# Nanobody recognition of an OstA family protein

Target, a bacterial OstA family protein: MRLKYLYIFGILFLVSSVTFADQFVPEFNQMKKIRCDIEEIIYNQDNSVVSKNKYFRIFNLDDENKKIYIQKAPVDGISYYESNRIDFYMQQMTDDFIMQTKATIDKENMKYTSDSVINYDSMFFGTRKARADGTCFAI

Starting nanobody, numbered sequentially along the chain: QVQLVESGGGLVRTGGSLRLSCAASGSTFPIDQAKWYRQAPGLQREWIATIFENGMKIYASSVEGRFTGSRENEETVYLYLNNLEPEDTAVYYCEVKVSNGKPPYWGQGTQVTVSS

Folding the sequences together gives this model.
């Protein structure tokens, strides 16, 4: 099948929709995956509630190398990684804000908790805090 | 081929509410990320909100608590504007990234006018 381009019967190079990511994802497909469904509360600096948020995160776990990924993005700030618990730091940066998070996945109870600081991309916009809790399960 | 249509703008009084929508038509790919911006006459465009594919939402501090983003389906994103003030008067734009590997798409905007 496949492409002529290689004459090998390798086909459909593209068609095959064999994307670069698909071929190099076997590592992620073989990792343990957990999904955490998360509820988050965002607070003003005076601790009053500003808003509530619901979302999910998918983590890929490499227990052998003690690595954790949010989907395919590595988490570099791992402070504790054992069979019962992973404590880590993550940062989400956009042109519009920076969110810095200290998180724990409790693997015994399959729970997620985190505390975050959200800085909007200017000293003039102030800072908010967030607390999140979630329930996790293997997928 | 992908077209964004913002709608839901209008004239409201101070304290009023509106729901803006942003629909990606012509796409076979779901919306991956949506952002809302606004631009008042003579001012630079202001980021208001980002809505991620996993349901996470982050707002500019100027609107947090009053504005709420949501996704009803993979093709439409909403922005609920509550407790509107005259300073919220602007043209509101959405920017949408779909899962097609291309740069984000922009709509033409919808006017929101808040009277005293």
């Amino acid at each position: 099948m496949r492409l002529k381009y290689l004459y090998i019967f390798g086909i459909l190079f593209l068609v095959s929709s064999v994307t670069f990511a698909d071929q190099f994802v076997p590592e992620f497909n073989q990792m343990k995956k957990i999904r955490c469904d998360i509820e988050e509360i965002i607070y003003n600096q005076d601790n009053s509630v500003v808003s509530k948020n619901k979302y999910f995160r998918i983590f890929n776990l490499d227990d052998e190398n003690k690595k954790i990924y949010i989907q395919k993005a590595p988490v570099d700030g791992i402070s504790y990684y054992e069979s019962n618990r992973i404590d880590f730091y993550m940062q989400q940066m956009t042109d519009d804000f920076i969110m810095q998070t200290k998180a724990t996945i409790d693997k015994e109870n399959m729970k997620y908790t985190s505390d975050s600081v959200i800085n909007y991309d200017s000293m003039f916009f102030g800072t908010r805090k967030a607390r999140a809790d979630g329930t996790c399960f293997a997928i | 081929q992908v077209q964004l249509v913002e709608s839901g703008g209008g004239l409201v009084r101070t304290g009023g509410s509106l729901r803006l929508s942003c629909a990606a038509s012509g796409s076979t790919f779901p919306i991956d990320q949506a952002k809302w911006y606004r631009q008042a006459p003579g001012l630079q465009r202001e980021w208001i909100a980002t809505i991620f594919e996993n349901g996470m939402k982050i707002y500019a501090s100027s609107v947090e608590g009053r504005f709420t983003g949501s996704r009803e389906n993979e093709e439409t994103v909403y922005l609920y504007l509550n407790n509107l003030e005259p300073e919220d008067t602007a043209v509101y734009y959405c920017e949408v990234k779909v899962s097609n590997g291309k740069p984000p798409y922009w709509g033409q905007g919808t006017q929101v006018t808040v009277s005293s």

All structures and outcomes here were computed, and no affinity was measured.

## 1. T50I/F52A/G55N/K57N

These four CDR2 substitutions were expected to weaken the complex greatly relative to the starting design, the initial template. Binder F52 had rested against target Q92 and F97, K57 had hydrogen-bonded through its backbone to target N53, and T50 and G55 had only grazed the surface. The mutant had no reliable binding geometry. Losing the aromatic ring may have contributed, but no substitution was isolated.

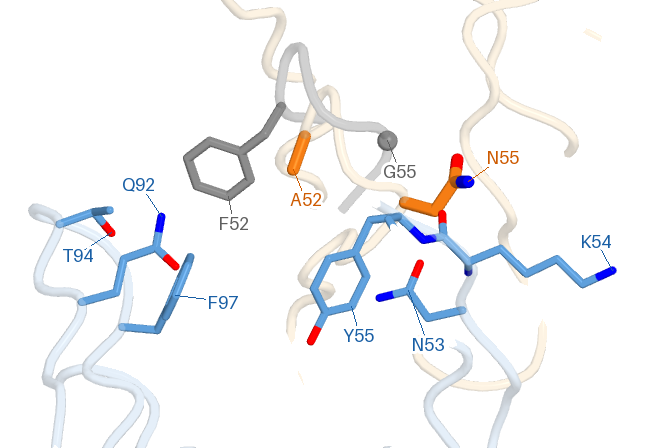
G55N and F52A overlaid on the template's pose near target Y55, Q92 and F97, with old side chains gray, new ones orange and target residues blue. Dashes in these pictures mark polar contacts in a single prediction; a bond that most other predictions lack is treated as absent in the text.

## 2. K57R

In the prediction, the K57R mutant engaged the target far less strongly than the template did. It could not be placed with confidence. Arginine keeps the positive charge, and this CDR2 lysine had bonded to target N53 through its backbone, so the contacts did not explain the loss.

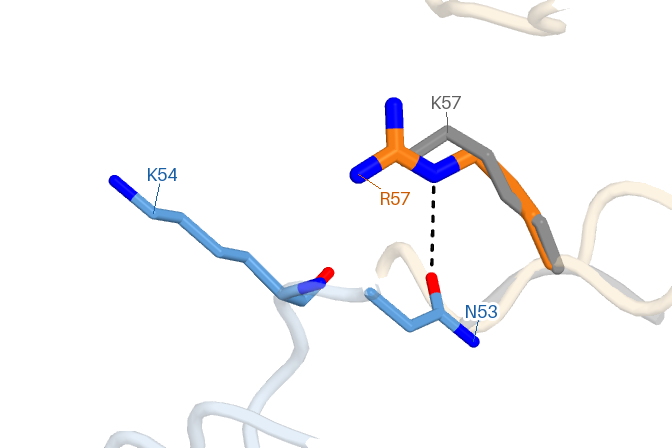
K57R beside target N53 and K54.

## 3. E53Y/M56Q

With E53Y/M56Q in CDR2, predicted binding improved, and this mutant became the template. Binder E53 had only brushed target F56, whereas tyrosine lay against target Q71 and hydrogen-bonded to it. Binder M56 had touched target Y55 and M99; glutamine kept the Y55 contact and added hydrogen bonds to target R57 and Q92. An amide can both donate and accept such bonds, which may suit this polar patch, though either substitution could have supplied the gain.

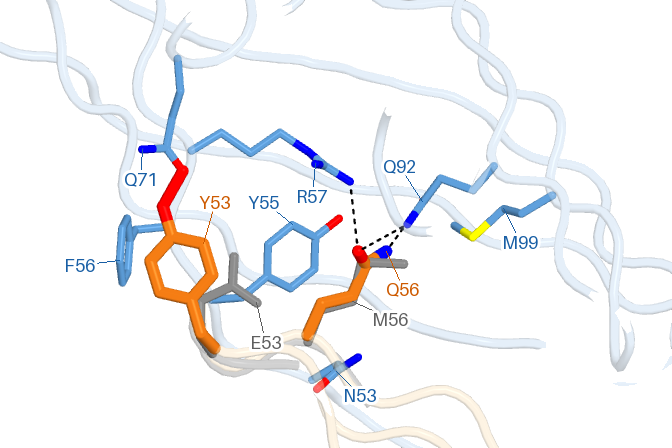
M56Q and E53Y with target Y55, R57, Q71, Q92 and M99.

## 4. F52L/N54Y/Q56F/Y59V

This CDR2 combination was expected to destabilize the complex severely. In the template, binder F52 met target F97, N54 hydrogen-bonded to the backbone of target F56, Q56 bonded to target R57 and Q92, and the Y59 backbone bonded to target Y120. No dependable arrangement emerged with all four replaced, and their effects could not be separated.

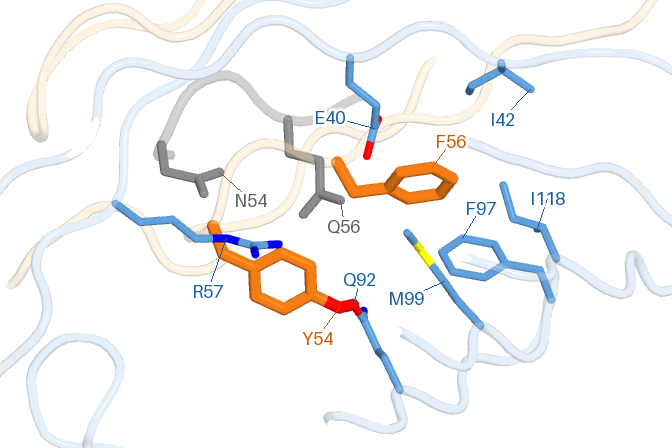
Q56F and N54Y with target R57, Q92, F97 and M99.

## 5. Q56L/I58Y

The Q56L/I58Y mutant was modelled as binding much more weakly than the template. Its position on the target was uncertain. Leucine could not reproduce glutamine's hydrogen bonds to target R57 and Q92, while tyrosine added bulk where binder I58 had fitted against target F97. Either might have been responsible.

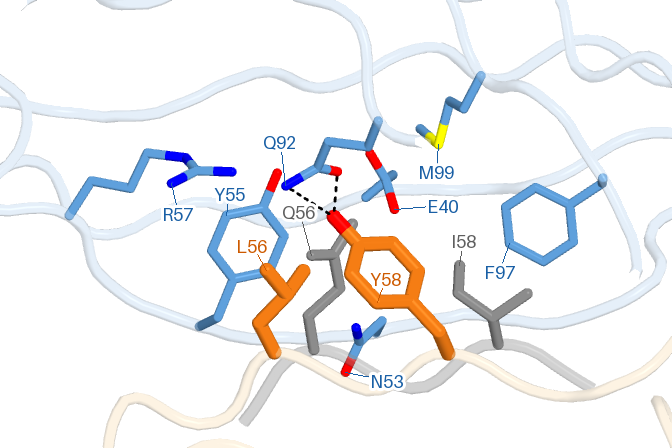
Q56L and I58Y near target R57, Q92 and F97.

## 6. Y53E/G55R

For Y53E/G55R, predicted binding deteriorated sharply. The first substitution removed the tyrosine that bonded to target Q71. The second put a long, positive side chain where glycine had skimmed target N53, K54 and Y55. Repulsion from K54 was conceivable, but no trustworthy model of the complex supported it.

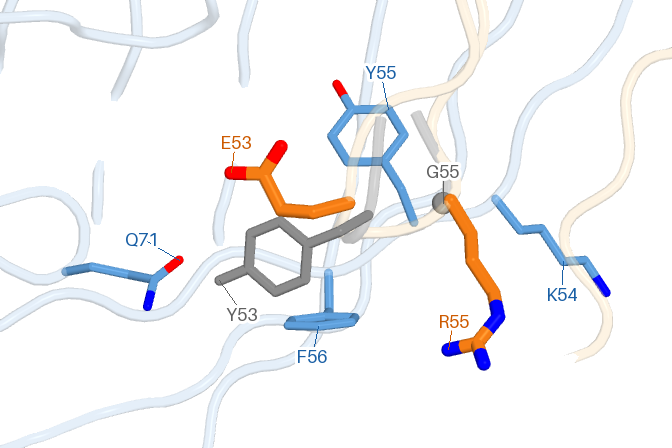
Y53E and G55R overlaid on the template's pose near target K54, Y55 and Q71.

## 7. Y53K/Y59F

Y53K/Y59F was expected to weaken the complex markedly. Lysine replaced the ring that lay against target Q71, and phenylalanine removed a hydroxyl from a residue that had bonded to target Y120 through its backbone. The mutant found no convincing placement, and the old contacts did not account for so large a loss.

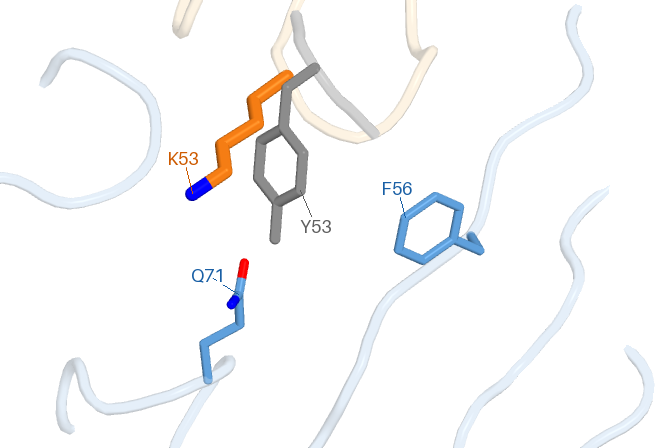
Y53K overlaid on the template's pose beside target F56 and Q71.

## 8. F52Y/Y53E/Q56M/N100G

This mutant was predicted to engage the target far less strongly than the template did. Binder positions 53 and 56 reverted to their starting residues, giving up the side chains that bonded to target Q71, R57 and Q92. F52Y added a hydroxyl near target F97, and N100G altered a CDR3 residue with no persistent contact. The binding mode was unresolved, as was each substitution's share.

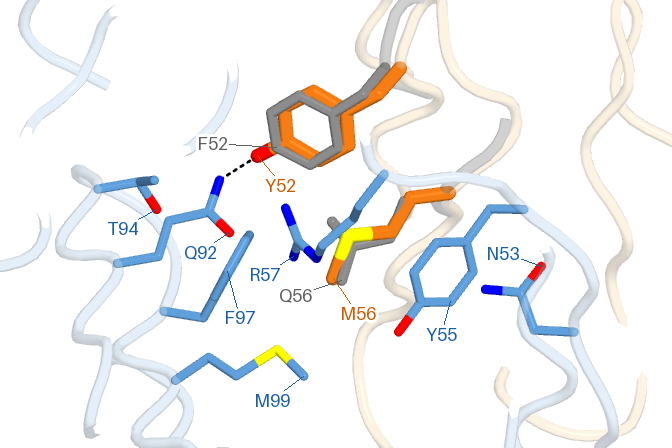
Q56M and F52Y with target Y55, R57, Q92 and F97.

## 9. T50N/Y53E/G55Y/Y59H

For T50N/Y53E/G55Y/Y59H, computed binding improved, and all four substitutions entered the template. Binder N50 settled against target F97, which threonine had scarcely reached, and the new tyrosine at binder position 55 met the target's own Y55. Meanwhile, the hydrogen bonds from position 53 to target Q71 and from position 59 to target Y120 disappeared, as did a salt bridge between framework E64 and target R128. Closer contact with the two aromatic residues may have outweighed these losses.

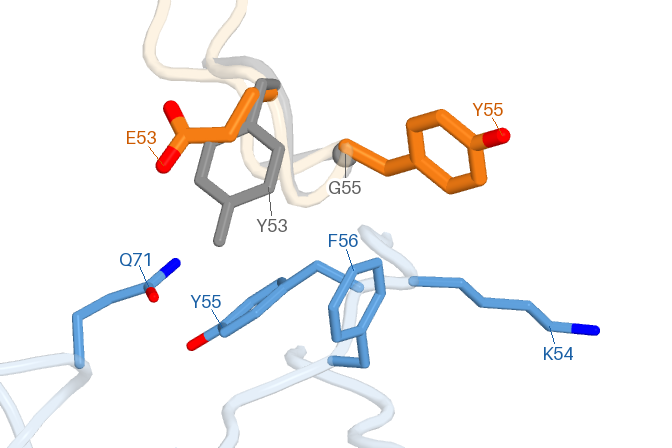
G55Y and Y53E near target Y55, F56 and Q71.

## 10. Q56F

Q56F alone was expected to weaken the complex drastically. Glutamine had lain against target Y55 while bonding to target R57 and Q92; phenylalanine yielded no credible docking. Its bulky ring cannot make those hydrogen bonds, suggesting that nonpolar contact was a poor substitute here.

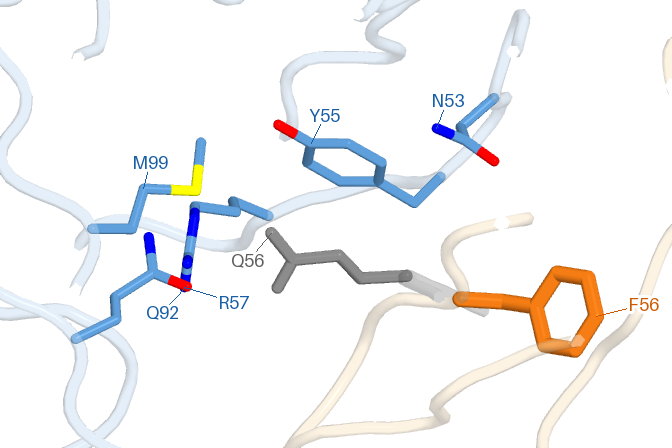
Q56F among target Y55, R57, Q92 and M99.

## 11. N54L/Q56I

The N54L/Q56I mutant bound far less strongly than the template in the calculations. Two binder amides became branched hydrocarbons, one facing the backbone of target F56 and the other facing target R57 and Q92. No stable placement was predicted, plausibly because neither new side chain could satisfy those polar partners.

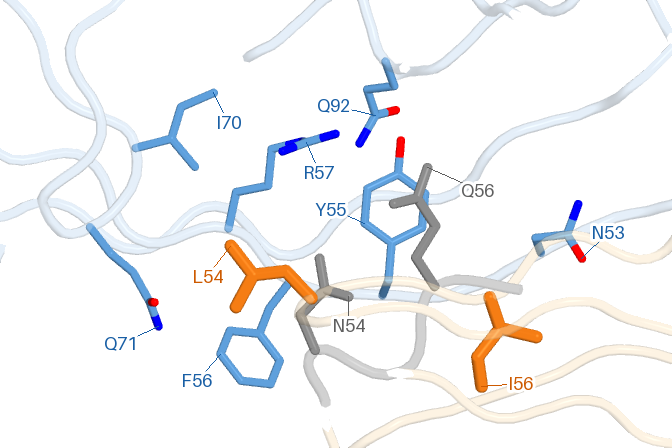
N54L and Q56I near target F56, R57 and Q92.

## 12. K35N/Y55V

For K35N/Y55V, predicted binding fell steeply. In CDR1, neutral asparagine replaced the lysine that had formed a salt bridge with target D96 in the starting design. In CDR2, valine replaced the ring touching target Y55. The mutant's orientation was too uncertain to show which mattered.

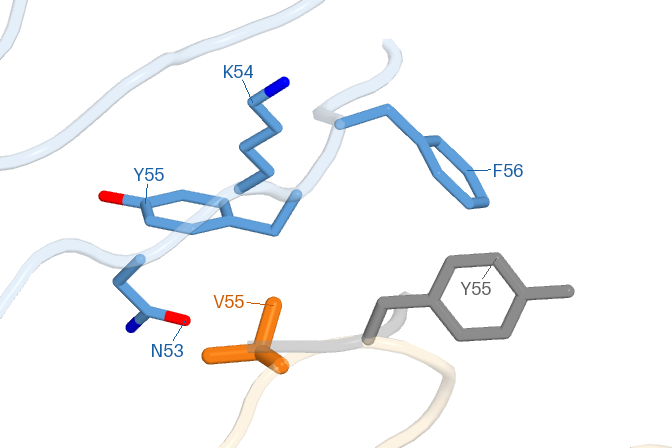
Binder Y55V overlaid on the template's pose beside target K54, Y55 and F56.

## 13. N54L/H59L

N54L/H59L was expected to leave the complex much weaker. Binder H59 had made only glancing contact with target Y120, whereas N54 had held target F56 through both backbone and side-chain hydrogen bonds. The mutant lacked a well-defined binding mode. N54L was the likelier cause, although it was not tested alone.

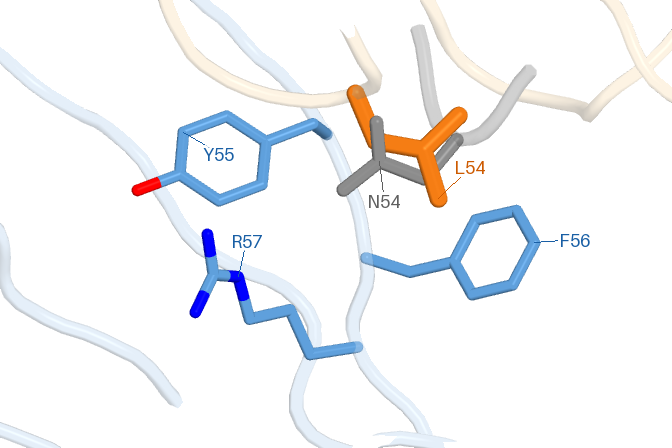
N54L beside target Y55, F56 and R57.

## 14. N54K

The N54K mutant was predicted to engage the target far more weakly than the template did. It could not be positioned reliably. Lysine is polar, but longer than asparagine and positively charged near target R57. The result suggested that a short amide was better suited to bonding with the backbone of target F56.

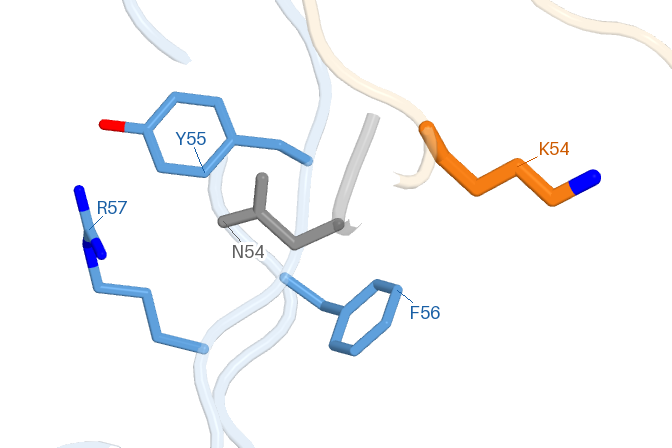
N54K overlaid on the template's pose near target Y55, F56 and R57.

## 15. N50T/Q56M

With N50T/Q56M, computed binding deteriorated substantially. Threonine lost the contact with target F97 and merely grazed target D96. Methionine lay against target Y55, Q92 and M99 but lacked glutamine's hydrogen bonds, and framework E64 lost contact with target R128. Both starting residues could evidently be accommodated, yet together they served less well than the amides.

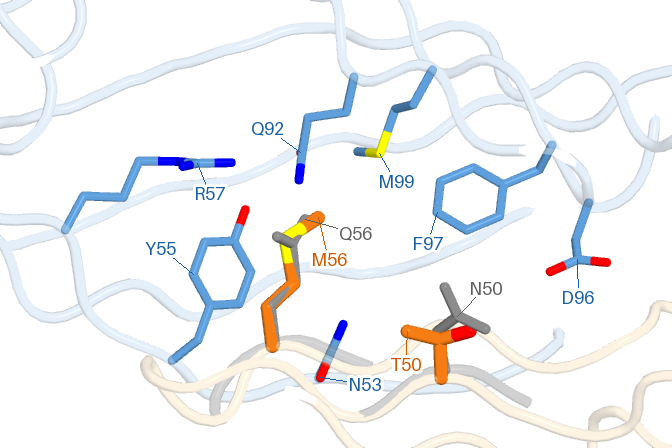
Q56M and N50T with target R57, Q92, D96, F97 and M99.

## 16. Y55D

Binder Y55D was expected to strengthen the complex, and it became the template. Aspartate kept the contact with target Y55, so an aromatic ring was unnecessary at this CDR2 position. Its negative charge might complement nearby target K54, but no salt bridge appeared, and the contacts left the gain unexplained.

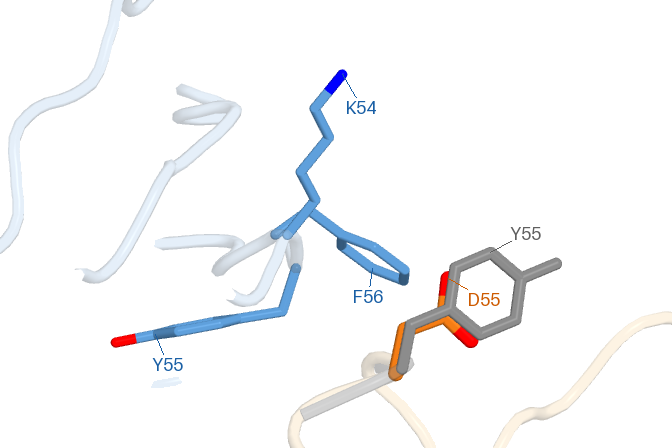
Binder Y55D beside target K54, Y55 and F56.

## What the predictions favor

The best design carried T50N/G55D/M56Q/Y59H, with position 53 back at glutamate. Its predicted binding was far better than that of the starting design, and its modelled interface was moderately confident.

Final nanobody: QVQLVESGGGLVRTGGSLRLSCAASGSTFPIDQAKWYRQAPGLQREWIANIFENDQKIHASSVEGRFTGSRENEETVYLYLNNLEPEDTAVYYCEVKVSNGKPPYWGQGTQVTVSS

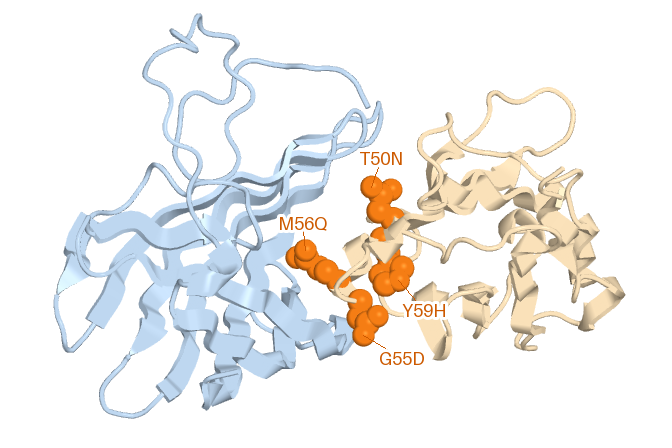
The whole final complex, with the target pale blue, the binder pale orange and side chains that differ from the start as orange spheres.

CDR2 and the adjoining framework carried the interface. The predictions favored amides at two binder positions: N54 for the backbone of target F56, and Q56 for target R57 and Q92. Aspartate was preferred to tyrosine at position 55, against target Y55. Binder W47, N50, F52 and I58 surrounded target F97 with aromatic, aliphatic and amide side chains, while K57 bonded to the backbone of target K54. In the framework, S61 and E64 hydrogen-bonded to target R128 and S51, respectively, although these positions and W47 were never varied. The bonds from binder positions 53 and 59 proved dispensable.

The clearest substitutions to avoid were N54K, Q56F and K57R, each strongly unfavorable alone. Hydrophobic residues at 54 or 56, and replacements of K35, F52 or I58, also fared poorly in combinations. Overall, the predictions favored compact polar side chains along the target's strand from K54 to R57, with close packing retained around its F97.